Mutations in an antibody Fv directed at a Desulfoluna STAS domain protein

The site on this STAS domain-containing protein from Desulfoluna is a largely helical surface where lysines lie among aromatic and neutral polar residues. An antibody Fv must accommodate their positive charges while covering the uncharged surface between them. All structures, and all gains, losses and ties reported here, were computed rather than measured.

Target: MDSRLSGIAEKYRKNHLDGLGEEEILQDIFNLLEEVDEREKEISWAKRRIKELEREKKGESKVGRTRTAMWAIRGFTAENRLYVKMAGEFDYKGAKQFSNHILTVLDSLRSECDVIVDISRIRENGDKKNAFHIRKVACTLAQMNVSRVIRIAEGMPRGVKEMVDGIFEEVGLTIFDVSTLNDASDLLKKEKHHLRI

Starting Fv: VH: QVQLVQSGAEVKKPGASVKVSCKVSGYSINRFIIHWVRQAPGKGLEWMGGFGFWMPEPIYAQKFQGRVTMTEDTSTDTAYMELSSLRSEDTAVYYCATLDYYDDDDDDTAPWGQGTLVTVSS VL: QSVVTQPPSVSAAPGQKVTISCSGSSSDVDYQVFSWYQQLPGTAPKLLIYDDDDRPSGIPDRFSGSKSGTSATLGITGLQTGDEADYYCGTWDFRLNIAVFGGGTKLTVL

Residues are numbered sequentially along each chain, and Fv residues are marked VH or VL. Each variant was built on and compared with the template, the best design up to that point.

1. Val33Leu in VL CDR1 enlarged a side chain that rested on target Tyr92 and Lys129. Predicted binding was essentially unchanged, and the template was kept. Leucine covered the same two residues, apparently gaining nothing from its extra carbon.

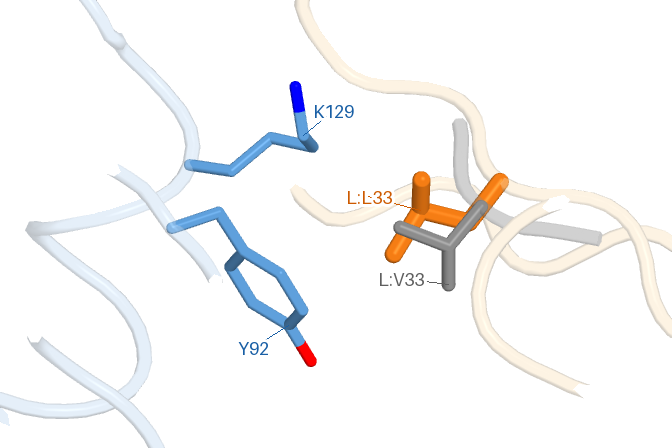
VL Val33Leu with target Tyr92 and Lys129; close-ups show the old side chain in gray, the new one in orange and target residues in blue. In every panel, a dashed line is a polar contact in that particular model; a bond that most other predictions lack is treated as absent in the text.

2. Phe94Arg in VL CDR3 replaced a ring lying against target Tyr92, Lys129 and Phe132. The variant was a far poorer predicted binder and was discarded. It could not be placed reliably on the target, plausibly because a cation is ill suited to an aromatic patch bordered by lysine.

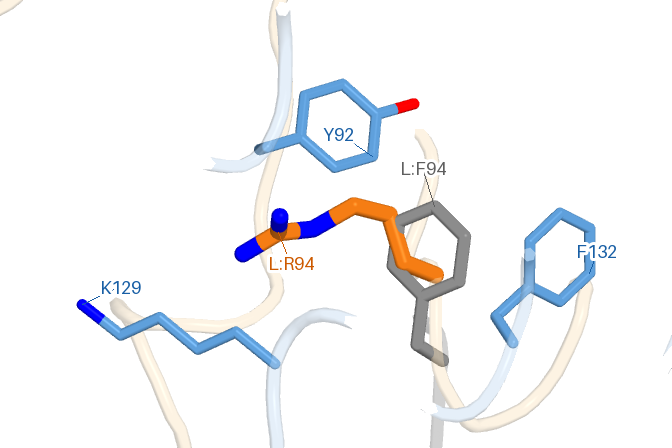
VL Phe94Arg with target Tyr92, Lys129 and Phe132.

3. Asp105Pro in VH CDR3 removed a salt bridge to target Lys62. Computed binding stayed about level, so the template stood. Proline found no lasting partner, which suggested that this particular ion pair was dispensable.

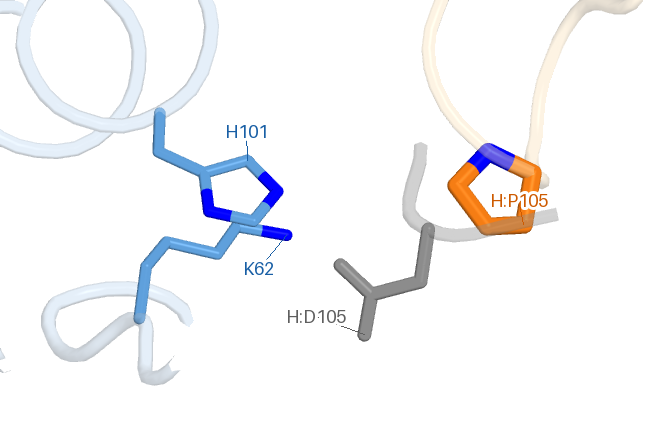
VH Asp105Pro with target Lys62 and His101.

4. VL Phe94Leu put an aliphatic group in place of the ring contacting target Tyr92, Lys129 and Phe132. Predicted binding improved, and this variant became the template. Leucine kept all three contacts, while VL Asp30 gained packing against target Lys128 and VH Tyr102 lost it against target Asn100. A smaller nonpolar group may fit this patch more comfortably.

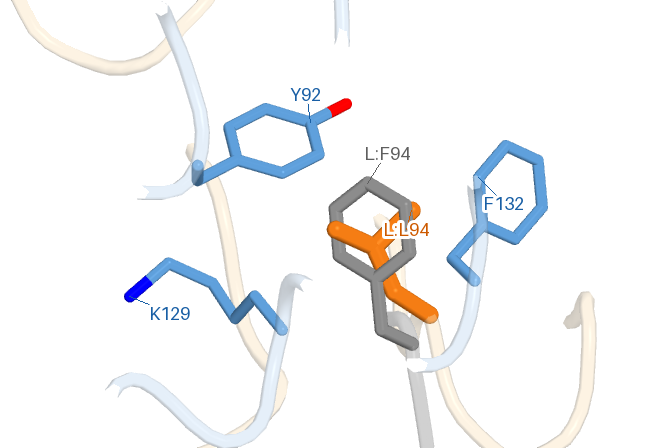
VL Phe94Leu with target Tyr92, Lys129 and Phe132.

5. Tyr50Leu altered a VL framework residue that only grazed target Lys96. The result was about equal by the score and was not retained. Leucine stayed just as peripheral, consistent with a minor role for the position.

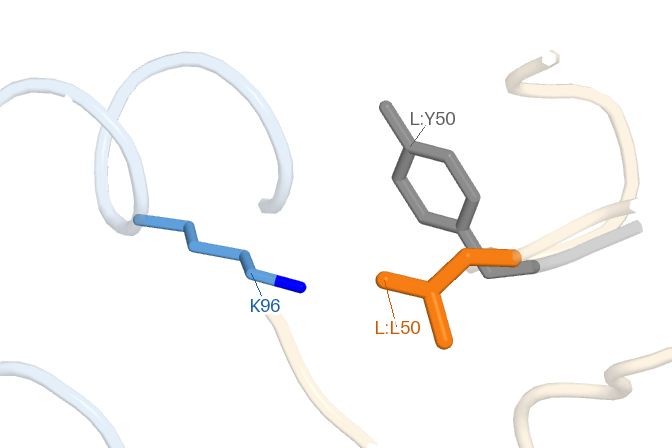
VL Tyr50Leu with target Lys96.

6. In VL CDR1, Gln32Thr shortened a residue at the fringe of target Lys129. Predicted binding hardly moved, leaving the template in place. Threonine was equally marginal. VH Arg31 gained a salt bridge to target Asp107 and VH Tyr102 regained target Asn100, without evident benefit.

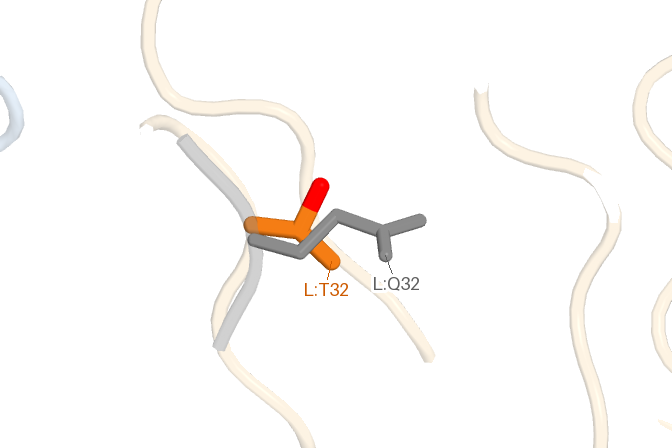
VL Gln32Thr, with no target residue near enough to be drawn.

7. Asp107Phe changed a VH CDR3 residue that had no persistent target contact. This variant was a better predicted binder and was adopted. The ring only brushed target Asn100, but VH Arg31 paired with target Asp107 and VH Tyr102 packed against target Asn100. Both contacts had also appeared in variant 6, so they did not readily explain the gain.

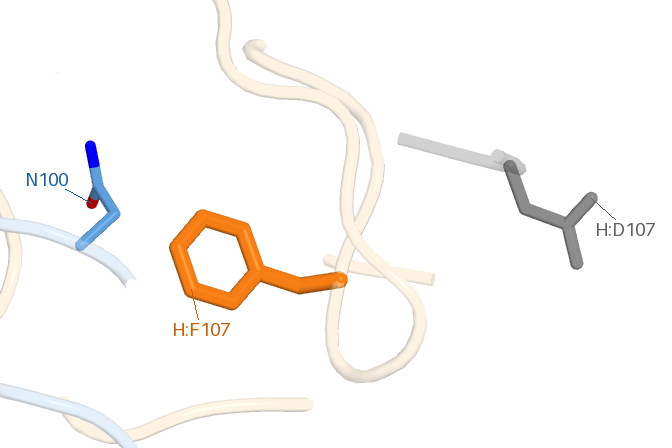
VH Asp107Phe with target Asn100, the old binder superposed on the new pose.

8. VH Tyr102Asn/VL Asp51Asn changed two interface residues. The tyrosine lay against target Gln97 and Asn100 and hydrogen-bonded to His101; the aspartate, in CDR2, touched target Tyr92 and paired with Lys96. Computed binding went down sharply, and the pair was rejected. VH Asn102 scarcely reached target Asn100, and VL Asn51 kept only Tyr92. The bridge from VL Asp53 to target Lys93 also disappeared. Losing either the ring or the charge could have been responsible.

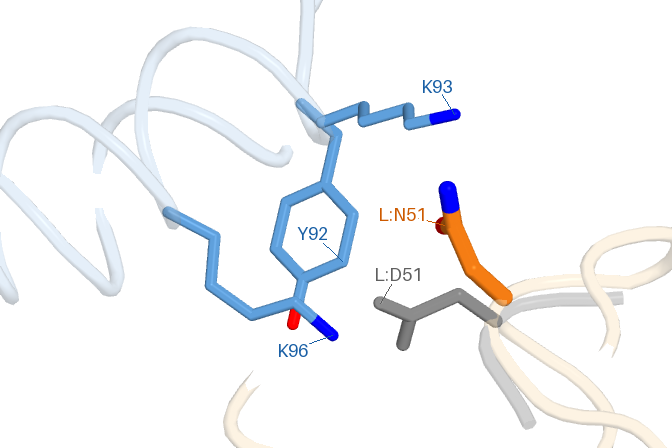
VL Asp51Asn with target Tyr92, Lys93 and Lys96.

9. VH Phe107Tyr added a hydroxyl to the ring skimming target Asn100. Predicted binding was about the same, and phenylalanine remained. Tyrosine hydrogen-bonded to Asn100, but VH Arg31 lost its bond to that residue's backbone, so the two changes may have cancelled.

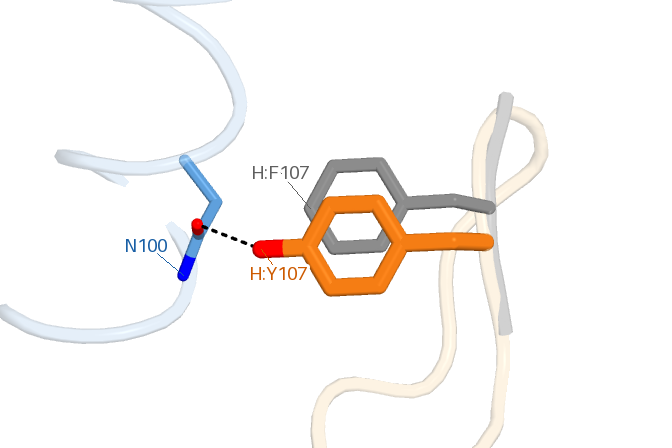
VH Phe107Tyr with target Asn100.

10. VH Trp54Tyr/VL Val33Ile altered a CDR2 ring resting on target Lys136 and Cys139, together with the valine against target Tyr92 and Lys129. The combination was superior by the score and became the template. Both new residues kept those partners, while VH Tyr27 gained packing on target Asp107 and VH Phe53 on target Cys139. The Fv may have seated more closely, though neither mutation could be credited alone.

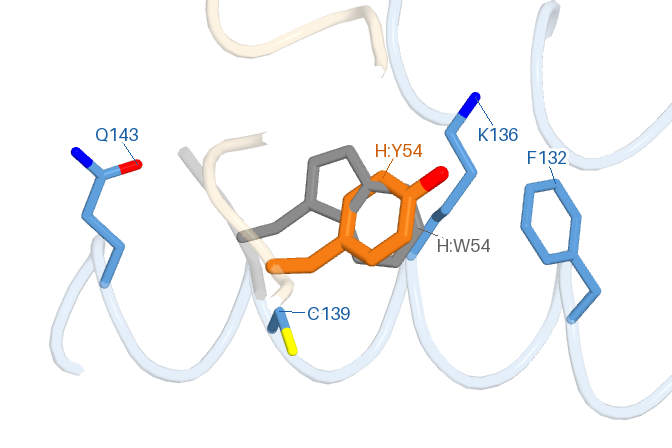
VH Trp54Tyr with target Phe132, Lys136, Cys139 and Gln143.

11. Arg31Met in VH CDR1 replaced a residue that hydrogen-bonded to target Asn100 and Thr104, lay against Leu103 and formed a salt bridge with Asp107. The mutation was predicted to impair binding severely and was dropped. Methionine packed against target Asn100 and Leu103 but made none of the polar contacts, and VH Tyr27, Phe53 and Tyr102 each lost an interaction. The guanidinium group appeared to anchor this region.

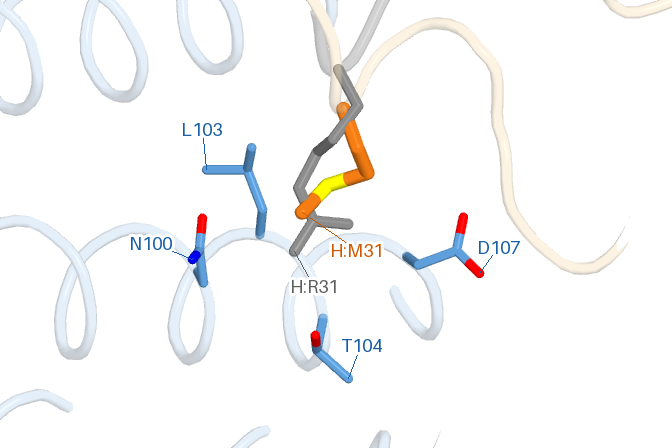
VH Arg31Met with target Asn100, Leu103, Thr104 and Asp107.

12. VL Tyr31Leu/Asp53Ser exchanged a CDR1 ring lying on target Lys128 and a CDR2 carboxylate paired with target Lys93. Predicted binding was greatly reduced, so neither was kept. Leucine touched target Lys128 and Lys129, and VL Asp28 gained a bridge to Lys128, but serine had no stable partner and several VH contacts lapsed. The lost Lys93 bridge was a plausible cause, although it was not isolated.

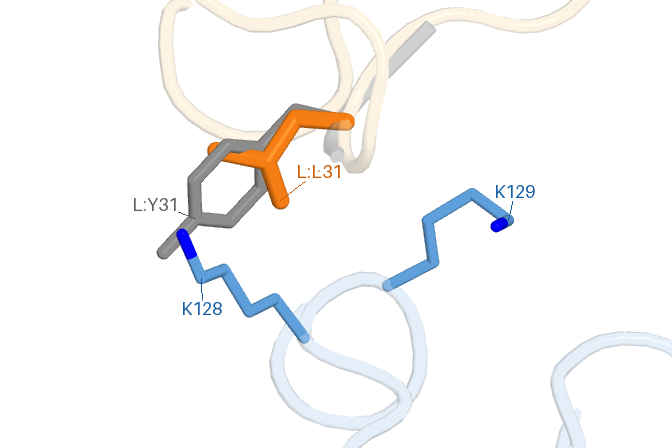
VL Tyr31Leu with target Lys128 and Lys129.

13. VH Tyr102Asp substituted an acid for the ring contacting target Gln97, Asn100 and His101. It was inferior by the score and was set aside. Aspartate touched target Lys96 and hydrogen-bonded to Asn100, but no longer engaged Gln97 or His101. As with asparagine in variant 8, a short side chain seemed unable to span this stretch of helix.

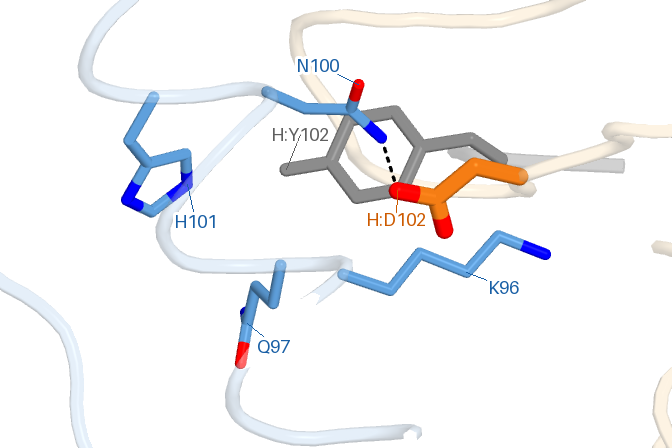
VH Tyr102Asp with target Lys96, Gln97, Asn100 and His101.

14. Asp104Tyr in VH CDR3 replaced a carboxylate then paired with target Lys62. Computed binding went down, and the template was retained. Tyrosine made only glancing contact with target Thr104. VH Asp105 took over the Lys62 bridge, but VH Tyr27, Arg31 and Tyr102 each lost a contact, suggesting a cost beyond the ion pair itself.

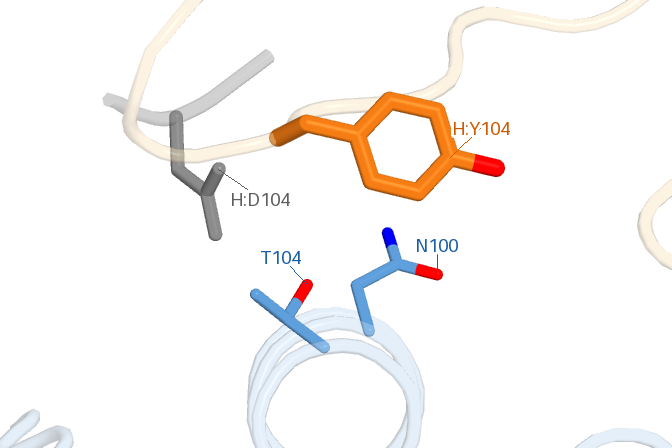
VH Asp104Tyr with target Asn100 and Thr104, the old binder superposed on the new pose.

15. Asp54Lys in VL CDR2 reversed the charge of a residue that packed against target Lys93 and formed a salt bridge with it. The variant was a much poorer predicted binder and was rejected. The new lysine hardly met Lys93, and several VH packing contacts were lost. Repulsion had probably replaced attraction.

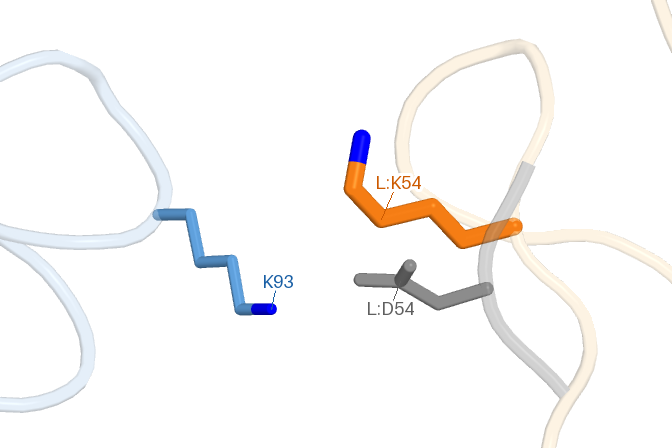
VL Asp54Lys with target Lys93.

16. VH Tyr54Asn/VL Ile33Trp shrank the residue on target Lys136 and Cys139 and enlarged the one on target Tyr92 and Lys129. Predicted binding fell steeply, and the template stood. Asparagine contacted target Cys139, Thr140 and Gln143, and tryptophan additionally reached target Phe132. However, the Fv shifted and VH Arg31 lost its hydrogen bonds to target Asn100. Either size change could have displaced it.

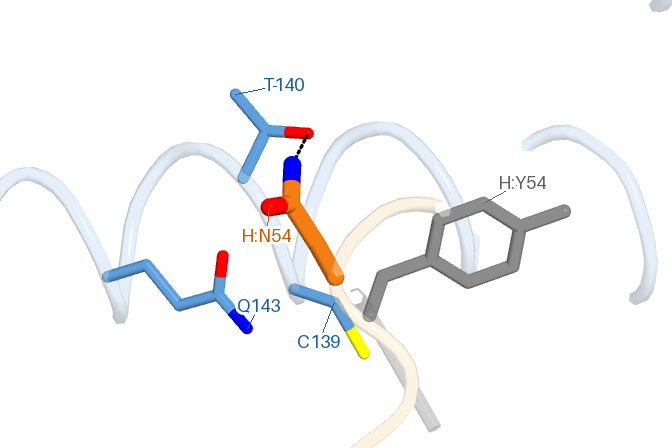
VH Tyr54Asn with target Cys139, Thr140 and Gln143, the old binder superposed on the new pose.

The best design overall was variant 10, which carried VH Trp54Tyr/Asp107Phe and VL Val33Ile/Phe94Leu. It was a far better predicted binder than the starting Fv, and its interface was modelled with confidence.

Final Fv: VH: QVQLVQSGAEVKKPGASVKVSCKVSGYSINRFIIHWVRQAPGKGLEWMGGFGFYMPEPIYAQKFQGRVTMTEDTSTDTAYMELSSLRSEDTAVYYCATLDYYDDDDFDTAPWGQGTLVTVSS VL: QSVVTQPPSVSAAPGQKVTISCSGSSSDVDYQIFSWYQQLPGTAPKLLIYDDDDRPSGIPDRFSGSKSGTSATLGITGLQTGDEADYYCGTWDLRLNIAVFGGGTKLTVL

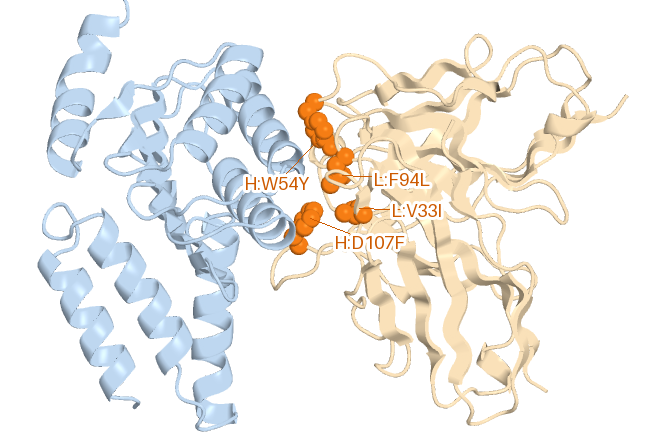
The final complex, with the target in pale blue, the Fv in pale orange and side chains that differ from the start as orange spheres.

Overall, the predictions favored acids facing the target's lysines: VL Asp54 at Lys93 and VH Asp104 near Lys62, and probably VL Asp53 at Lys93 and VL Asp51 at Lys96, which were changed only in double mutants. They favored arginine at VH 31 for target Asn100, Thr104 and Asp107, tyrosine at VH 102 along target Gln97, Asn100 and His101, and an aromatic residue at VH 107. The target patch formed by Tyr92, Lys129 and Phe132 suited medium-sized aliphatic groups, with leucine at VL 94 and isoleucine at VL 33, the latter adopted together with VH Tyr54 on target Lys136 and Cys139. The predictions argued against cations at VL 54 or VL 94, loss of the VH 31 guanidinium, short polar residues at VH 102, and simultaneous large size changes at VH 54 and VL 33.